Nanobody substitutions against a Saccharopolyspora DUF600 family protein

The surface covered by the nanobody (VHH), on a DUF600 family protein from Saccharopolyspora, consisted of a helical face mixing acidic and hydrophobic side chains, together with neighboring loop and strand residues. Every structure and outcome here was computed by a structure prediction model, and binding was never measured.

Target sequence: MTAPLQLSPEQQNELLSDLTLRLVEALPEQGWTKLVLEYRHVGKHIQTSVGLITENNEIQHWDPPAYIWRYFQTLRHGMYTEGQGTWFSIQFTVDQPDTYRVQYNYEVEPKWGTPSAEEFQVDLERYPRTDEHMPAWFREKIS

Starting nanobody: DVQLQASGGGSVQAGGSLRLSCVASQNLDNGYILGWYRQVPGSQRERVALINARGSVYAGSVEGRFTISRDNAKNSIYLQMNNLKPEDSAVYYCRALRQEGYWGQGTQVTVSS

Backbone model:
């Protein structure tokens, strides 16, 4: 596997901008106040969730175009920092009409169906971590 | 922090054309989503067109009639509006965002039948 170049802050912003534009294009024009996407990834294990919040503060079922999840794969790979790994989950929020927020999780175990120990080993091989940057919960998965 | 100055509004008969311009106070790099919204009194602002470094999107009601463009050297965004209809009458607001969002002051477009 060839490691791609690390994404600069500008390149990260361009991807987030394009992701947002694609989401805004796919979303209904009215009737929602907030879209929340969650993307959780370790090794080959990927788990996603989608919440489209209506004007009545209820969650409406809605599926984004499948290709939008690839933006998160690209970000995760490009945000690897030598010896520090990369993030385990991202929460991406779009507020009506077009404002976005992003929260990266580098530290806390995501809420997922427990991935196998092999997935954590694969992730560590791809994105090495020094002891300083290895959360205790992660270390327990591989020991 | 980004100031946006919109211009080019006015009155026109149905079927006519107008070109809106919006000048930003600073560089509109490739991380920005730029665009135009419009509003009639008593309604929410509605999206008209957005553009970023990779493409543009349009509201269905204006597709084929309006064209959004940008000129990074002039820190400017444009909206070419052709085949105008009375229902296009609104205050048009330019928009720029990169996480934080900014609005222009608006420019009135009035289309008479």
């Amino acid at each position: 596997m060839t490691a791609p170049l690390q994404l600069s802050p500008e390149q990260q912003n361009e991807l987030l901008s394009d992701l947002t534009l694609r989401l805004v294009e796919a979303l209904p024009e009215q009737g929602w106040t907030k879209l929340v996407l969650e993307y959780r990834h370790v090794g080959k294990h990927i788990q996603t969730s989608v919440g489209l919040i209506t004007e009545n503060n209820e969650i409406q079922h809605w599926d984004p175009p499948a290709y939008i999840w690839r933006y998160f794969q690209t970000l995760r790979h490009g945000m690897y920092t030598e010896g520090q790994g990369t993030w385990f989950s991202i929460q991406f929020t779009v507020d009506q009409p077009d404002t976005y927020r992003v929260q990266y999780n580098y530290e806390v175990e995501p809420k997922w169906g427990t991935p196998s120990a092999e997935e954590f080993q694969v992730d560590l091989e791809r994105y090495p971590r020094t002891d300083e940057h290895m959360p205790a919960w992660f270390r327990e998965k591989i020991s | 922090d980004v100031q946006l100055q919109a211009s080019g509004g006015g009155s026109v008969q149905a079927g006519g054309s107008l070109r809106l311009s919006c000048v930003a106070s600073q560089n509109l790099d490739n991380g920005y989503i730029l665009g135009w919204y419009r509003q009639v009194p008593g309604s929410q602002r509605e999206r008209v067109a957005l553009i970023n470094a990779r493409g543009s999107v349009y509201a269905g009601s204006v597709e084929g009639r309006f064209t959004i463009s940008r000129d990074n050297a002039k820190n400017s965004i444009y909206l070419q509006m052709n085949n105008l209809k009375p229902e296009d009458s609104a205050v048009y607001y330019c928009r720029a965002l990169r996480q934080e969002g900014y609005w222009g002051q608006g420019t009135q477009v009035t289309v008479s039948s």

Residues were numbered sequentially along each chain, without an antibody numbering scheme. In the starting model, binder CDR1 and CDR2 lay along the target helix between E14 and E25, framework Y37 and R47 reached target D98 and V24 respectively, and CDR3 met target D98, T99 and Y100. Each round was built on and compared with the best design so far, called the reference. Substitutions always refer to the binder.

Round 1, R98I in CDR3, was disfavored by the calculation. The arginine had made a backbone hydrogen bond to target Y100, whereas the isoleucine rested against target N13. Binder Q99 picked up a backbone bond to that tyrosine, but binder L97 lost contact with it. The branched side chain may have shifted how the loop met the strand. The starting design remained the reference.

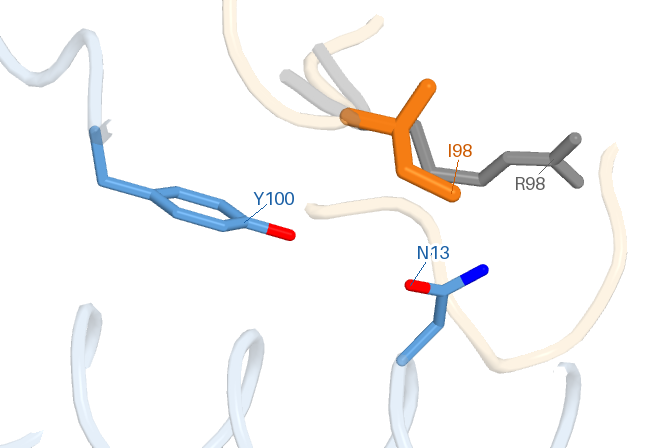
R98I near target N13 and Y100, with the old side chain gray, the new one orange and target residues blue. Only one of the repeated predictions is pictured each time, with dashes for its possible hydrogen bonds; some don't hold up in repeat predictions, and the text doesn't count them.

In round 2, N52L in CDR2 underperformed in silico by a wide margin and was dropped. The asparagine had hydrogen-bonded to target D18 while touching L21. Leucine contacted target S17, D18 and L21 but could not supply that bond, and binder R54 also lost its salt bridge to D18. Covering a carboxylate with hydrocarbon while removing its polar partners probably explained the cost.

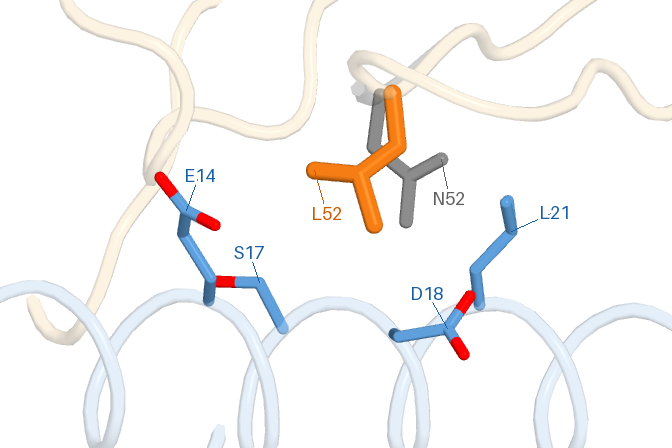
N52L with target E14, S17, D18 and L21.

Round 3 introduced G55I in CDR2, which the calculation favored. Glycine had only grazed target L21, while isoleucine lay against D18, L21 and R22. Binder N52 gained a hydrogen bond to target S17, although binder R95 lost one to target T99. Extra coverage of the helix may have helped in this version of the loop. G55I entered the reference.

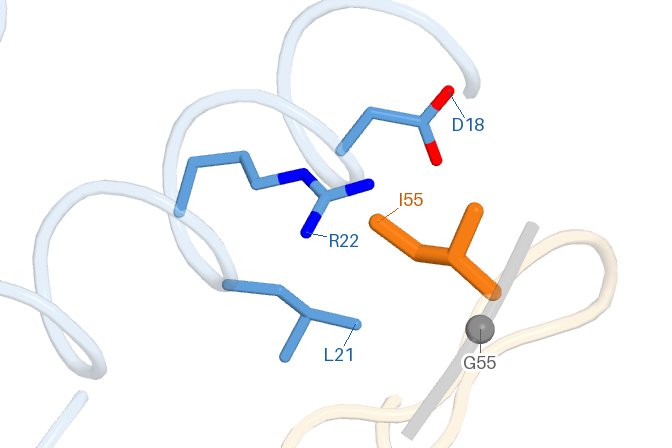
G55I with target D18, L21 and R22.

L97S in CDR3, round 4, outperformed the reference in silico. Leucine had leaned on target D98 and T99, whereas serine hydrogen-bonded to both the side chain and the backbone of D98. A small hydroxyl-bearing residue plausibly suited this acidic loop better than a hydrocarbon. Binder N30 also gained a hydrogen bond to target E14. The reference now carried G55I/L97S.

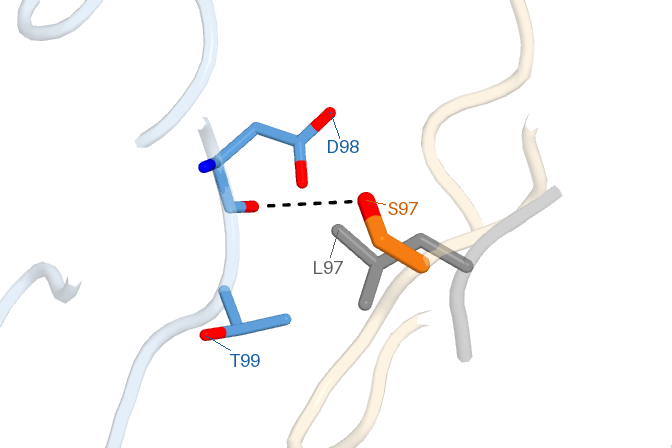
L97S with target D98 and T99.

Round 5 combined N52M/R54F in CDR2 with R95T in CDR3 and was strongly disfavored. The original residues had supplied hydrogen bonds to target S17 and D18 and salt bridges to E14, D18 and D98. The nanobody now adopted a different pose, with M52 against target V36, V50, G51 and I59, F54 against target V36, Q91 and T93, and T95 without a stable partner. Removing so much polar pairing probably undid the original placement, but no single substitution could be blamed, and none was kept.

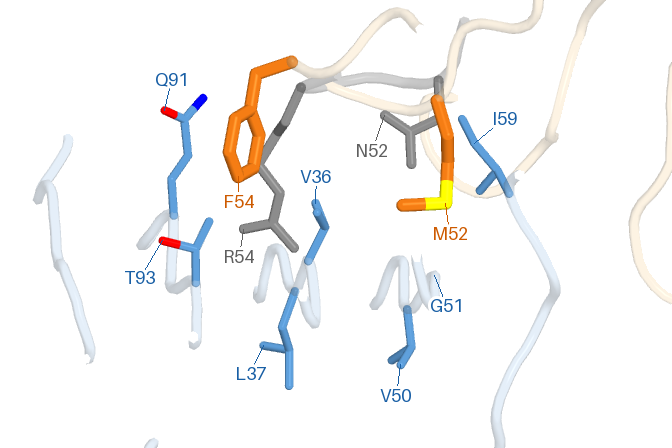
N52M/R54F with target V36, L37, V50, G51, I59, Q91 and T93, the old binder laid onto the new pose.

In round 6, R95Q in CDR3 left the calculated outcome about the same. Arginine had touched target P97 and formed a salt bridge with D98, and glutamine replaced these with a hydrogen bond to D98. Binder CDR1 also gained contacts with target S17 and Y100. A neutral donor apparently sufficed here, but the reference kept R95.

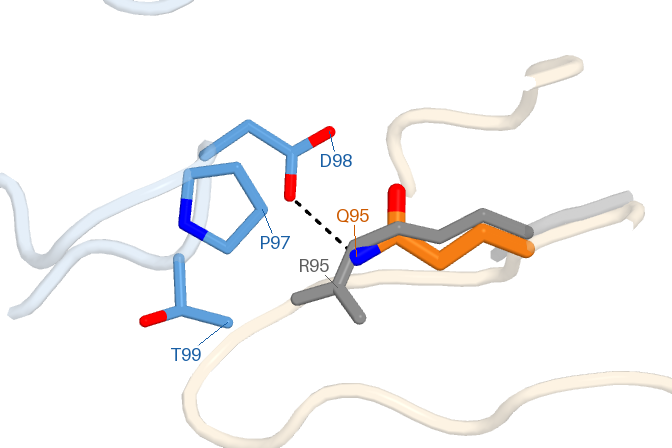
R95Q with target P97, D98 and T99.

Round 7, Y32H in CDR1, was effectively neutral in silico. Tyrosine had only brushed target S17, and histidine found no lasting contact, suggesting that this side chain contributed little to the interface. The reference was unchanged.

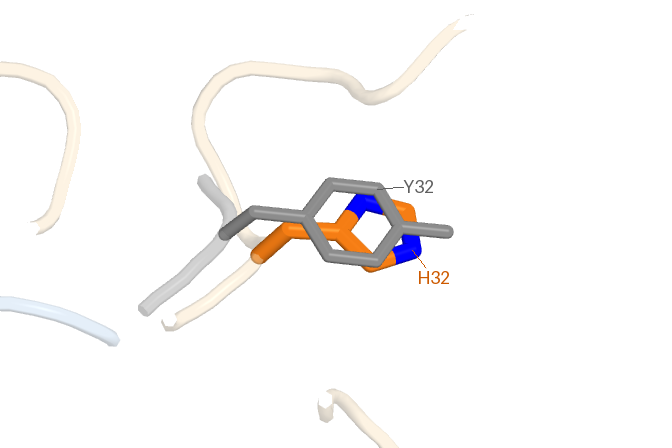
Y32H, with no target residue close enough to be drawn.

R95K, in round 8, performed on a par with the reference. Like arginine, lysine touched target P97 and formed a salt bridge with D98, although binder S97 lost its bond to the D98 backbone. Together with the glutamine result, this suggested that the position accepted various long side chains able to donate to the aspartate. R95 stayed.

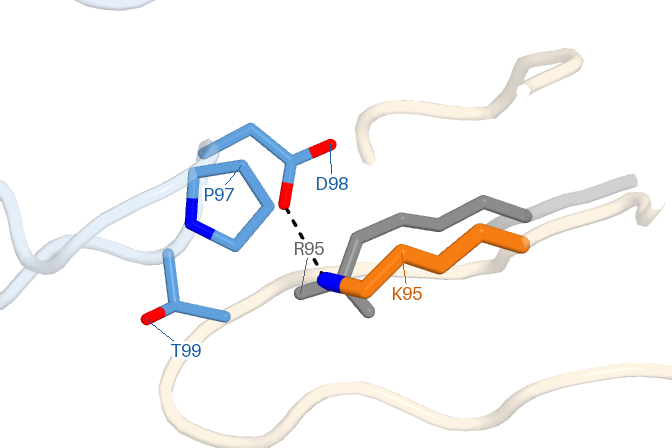
R95K with target P97, D98 and T99.

For round 9, V57L in CDR2, the calculation showed no clear preference. Valine and leucine both sat against target L21 and E25, so the extra carbon reached no new partner. Valine was retained.

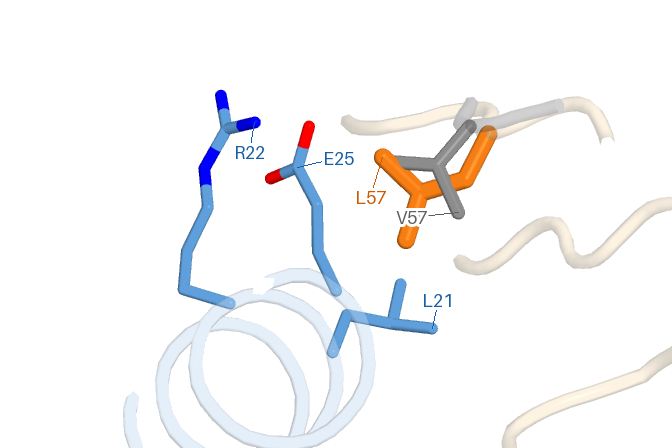
V57L with target L21, R22 and E25.

Round 10, R98N in CDR3, was neither favored nor disfavored. Both residues touched target Y100 and shared a backbone-to-backbone hydrogen bond with it. That bond needs no particular side-chain charge, which may explain the tolerance. The substitution was not adopted in this round.

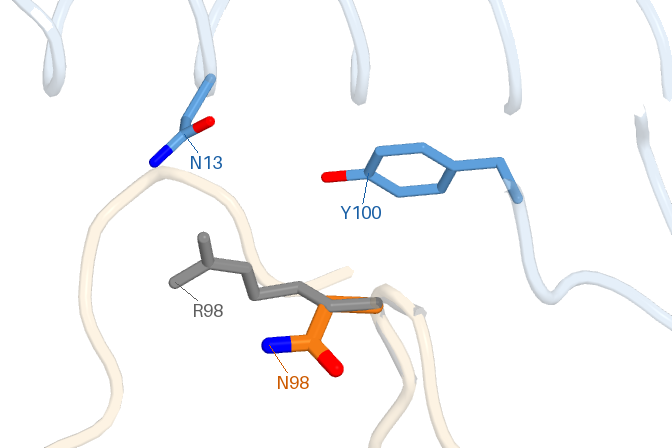
R98N with target N13 and Y100.

Round 11 joined N52H in CDR2 to S97R/R98S in CDR3 and underperformed severely in silico. The replaced residues had hydrogen-bonded to target S17, D18, D98 and Y100. The model could not place the variant reliably, so there were no new contacts to interpret. Disturbing the helix and loop attachments together was a possible cause, though the individual effects could not be separated. All were discarded.

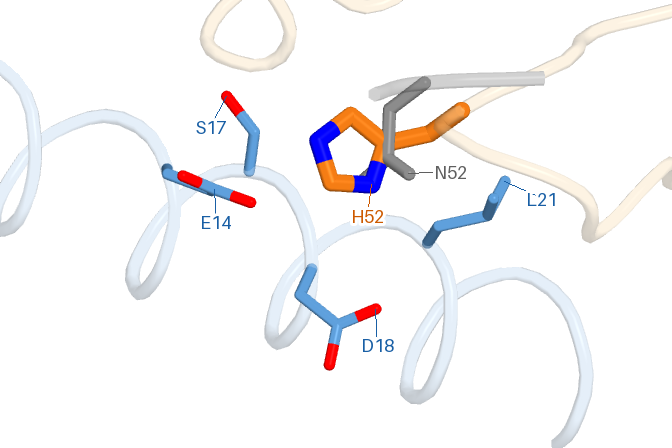
N52H with target E14, S17, D18 and L21.

In round 12, I33L in CDR1 made little difference to the calculation. Isoleucine had contacted target T20 and L21, while leucine contacted L21 and D98. Either isomer seemed adequate beside the hydrophobic part of the helix, and the reference kept I33.

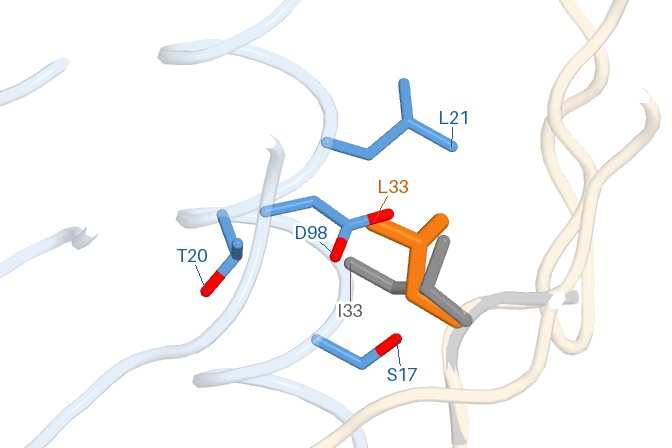
I33L with target S17, T20, L21 and D98.

Round 13 combined I55G/S56T in CDR2 with R98N in CDR3 and was favored by the calculation. Restoring glycine gave up the isoleucine's packing against target D18, L21 and R22. G55 and T56 only skimmed L21 and R22, where S56 had made no stable contact. N98 kept the backbone bond to target Y100. Binder A53 gained contact with target E14, while binder R54 traded its salt bridge to D18 for packing and N52 lost its bond to S17. These contacts did not readily explain the gain. R98N alone had been neutral and G55I had earlier helped, so the effect may have depended on the combination. All three substitutions entered the reference.

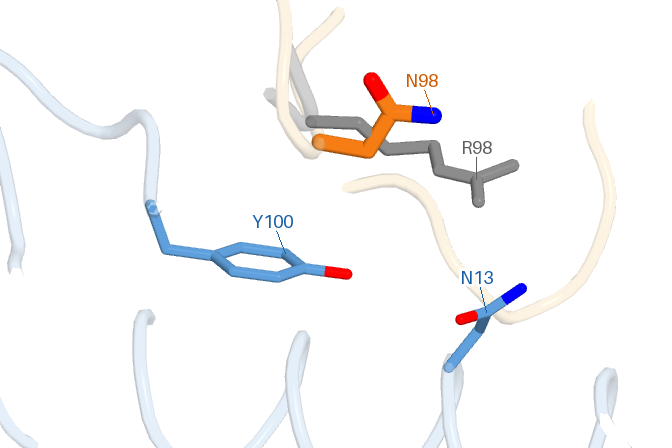
R98N with target N13 and Y100.

G55A, in round 14, roughly matched the new reference in silico. Alanine, like glycine, made only glancing contact with target L21 and R22. Binder R54 regained its salt bridge to target D18 without an evident benefit, and glycine stayed.

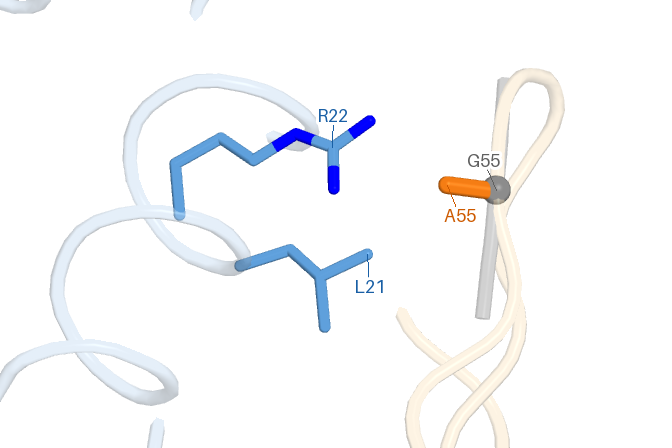
G55A with target L21 and R22.

Round 15, L50F in CDR2, produced no appreciable change in the calculation. Both side chains rested on target L21, and new hydrogen bonds from binder R47 to the backbone of target L27 and P28 brought no clear advantage. The position seemed to accept aliphatic or aromatic bulk, and leucine was retained.

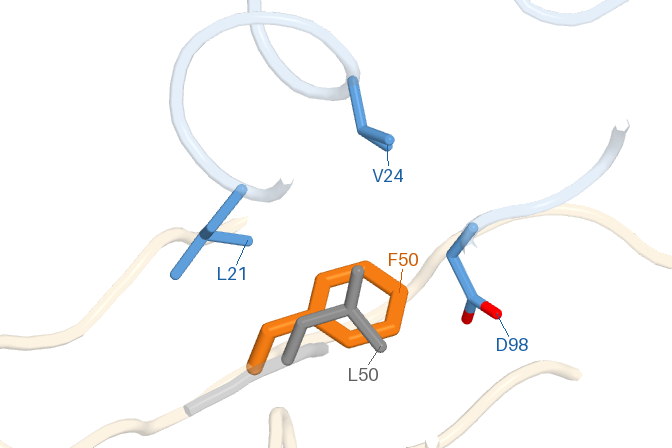
L50F with target L21, V24 and D98.

The best design was the round 13 reference, which differed from the start by S56T/L97S/R98N. It far outperformed the starting nanobody in silico, and its interface was predicted with confidence.

Final nanobody: DVQLQASGGGSVQAGGSLRLSCVASQNLDNGYILGWYRQVPGSQRERVALINARGTVYAGSVEGRFTISRDNAKNSIYLQMNNLKPEDSAVYYCRASNQEGYWGQGTQVTVSS

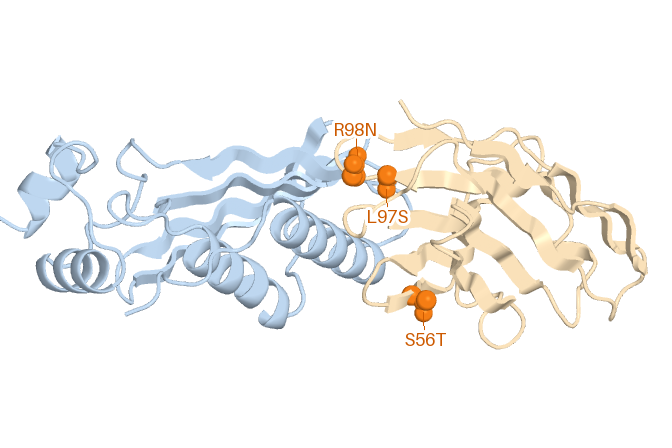
The whole final complex, with the target pale blue, the binder pale orange and side chains that differ from the start as orange spheres.

Overall, the predictions favored a hydrophobic center with polar attachments on either side. Target L21 was covered by binder I33, L50 and V57, each of which tolerated a similar hydrophobic replacement. On the acidic part of the helix, the favored arrangement had binder N52 hydrogen-bonding to target D18, with N30 and a positive R54 meeting E14. Target D98 was best served by donors: binder Y37, a small serine at 97, and arginine, lysine or glutamine at 95. Binder position 98 held the backbone of target Y100 with either arginine or asparagine, and framework R47 reached target V24 and E29. Binder position 55 showed no fixed size preference. The predictions argued against isoleucine at binder 98, against replacing several polar attachments at once, and especially against leucine at binder 52, where every variant lacking the asparagine fared far worse.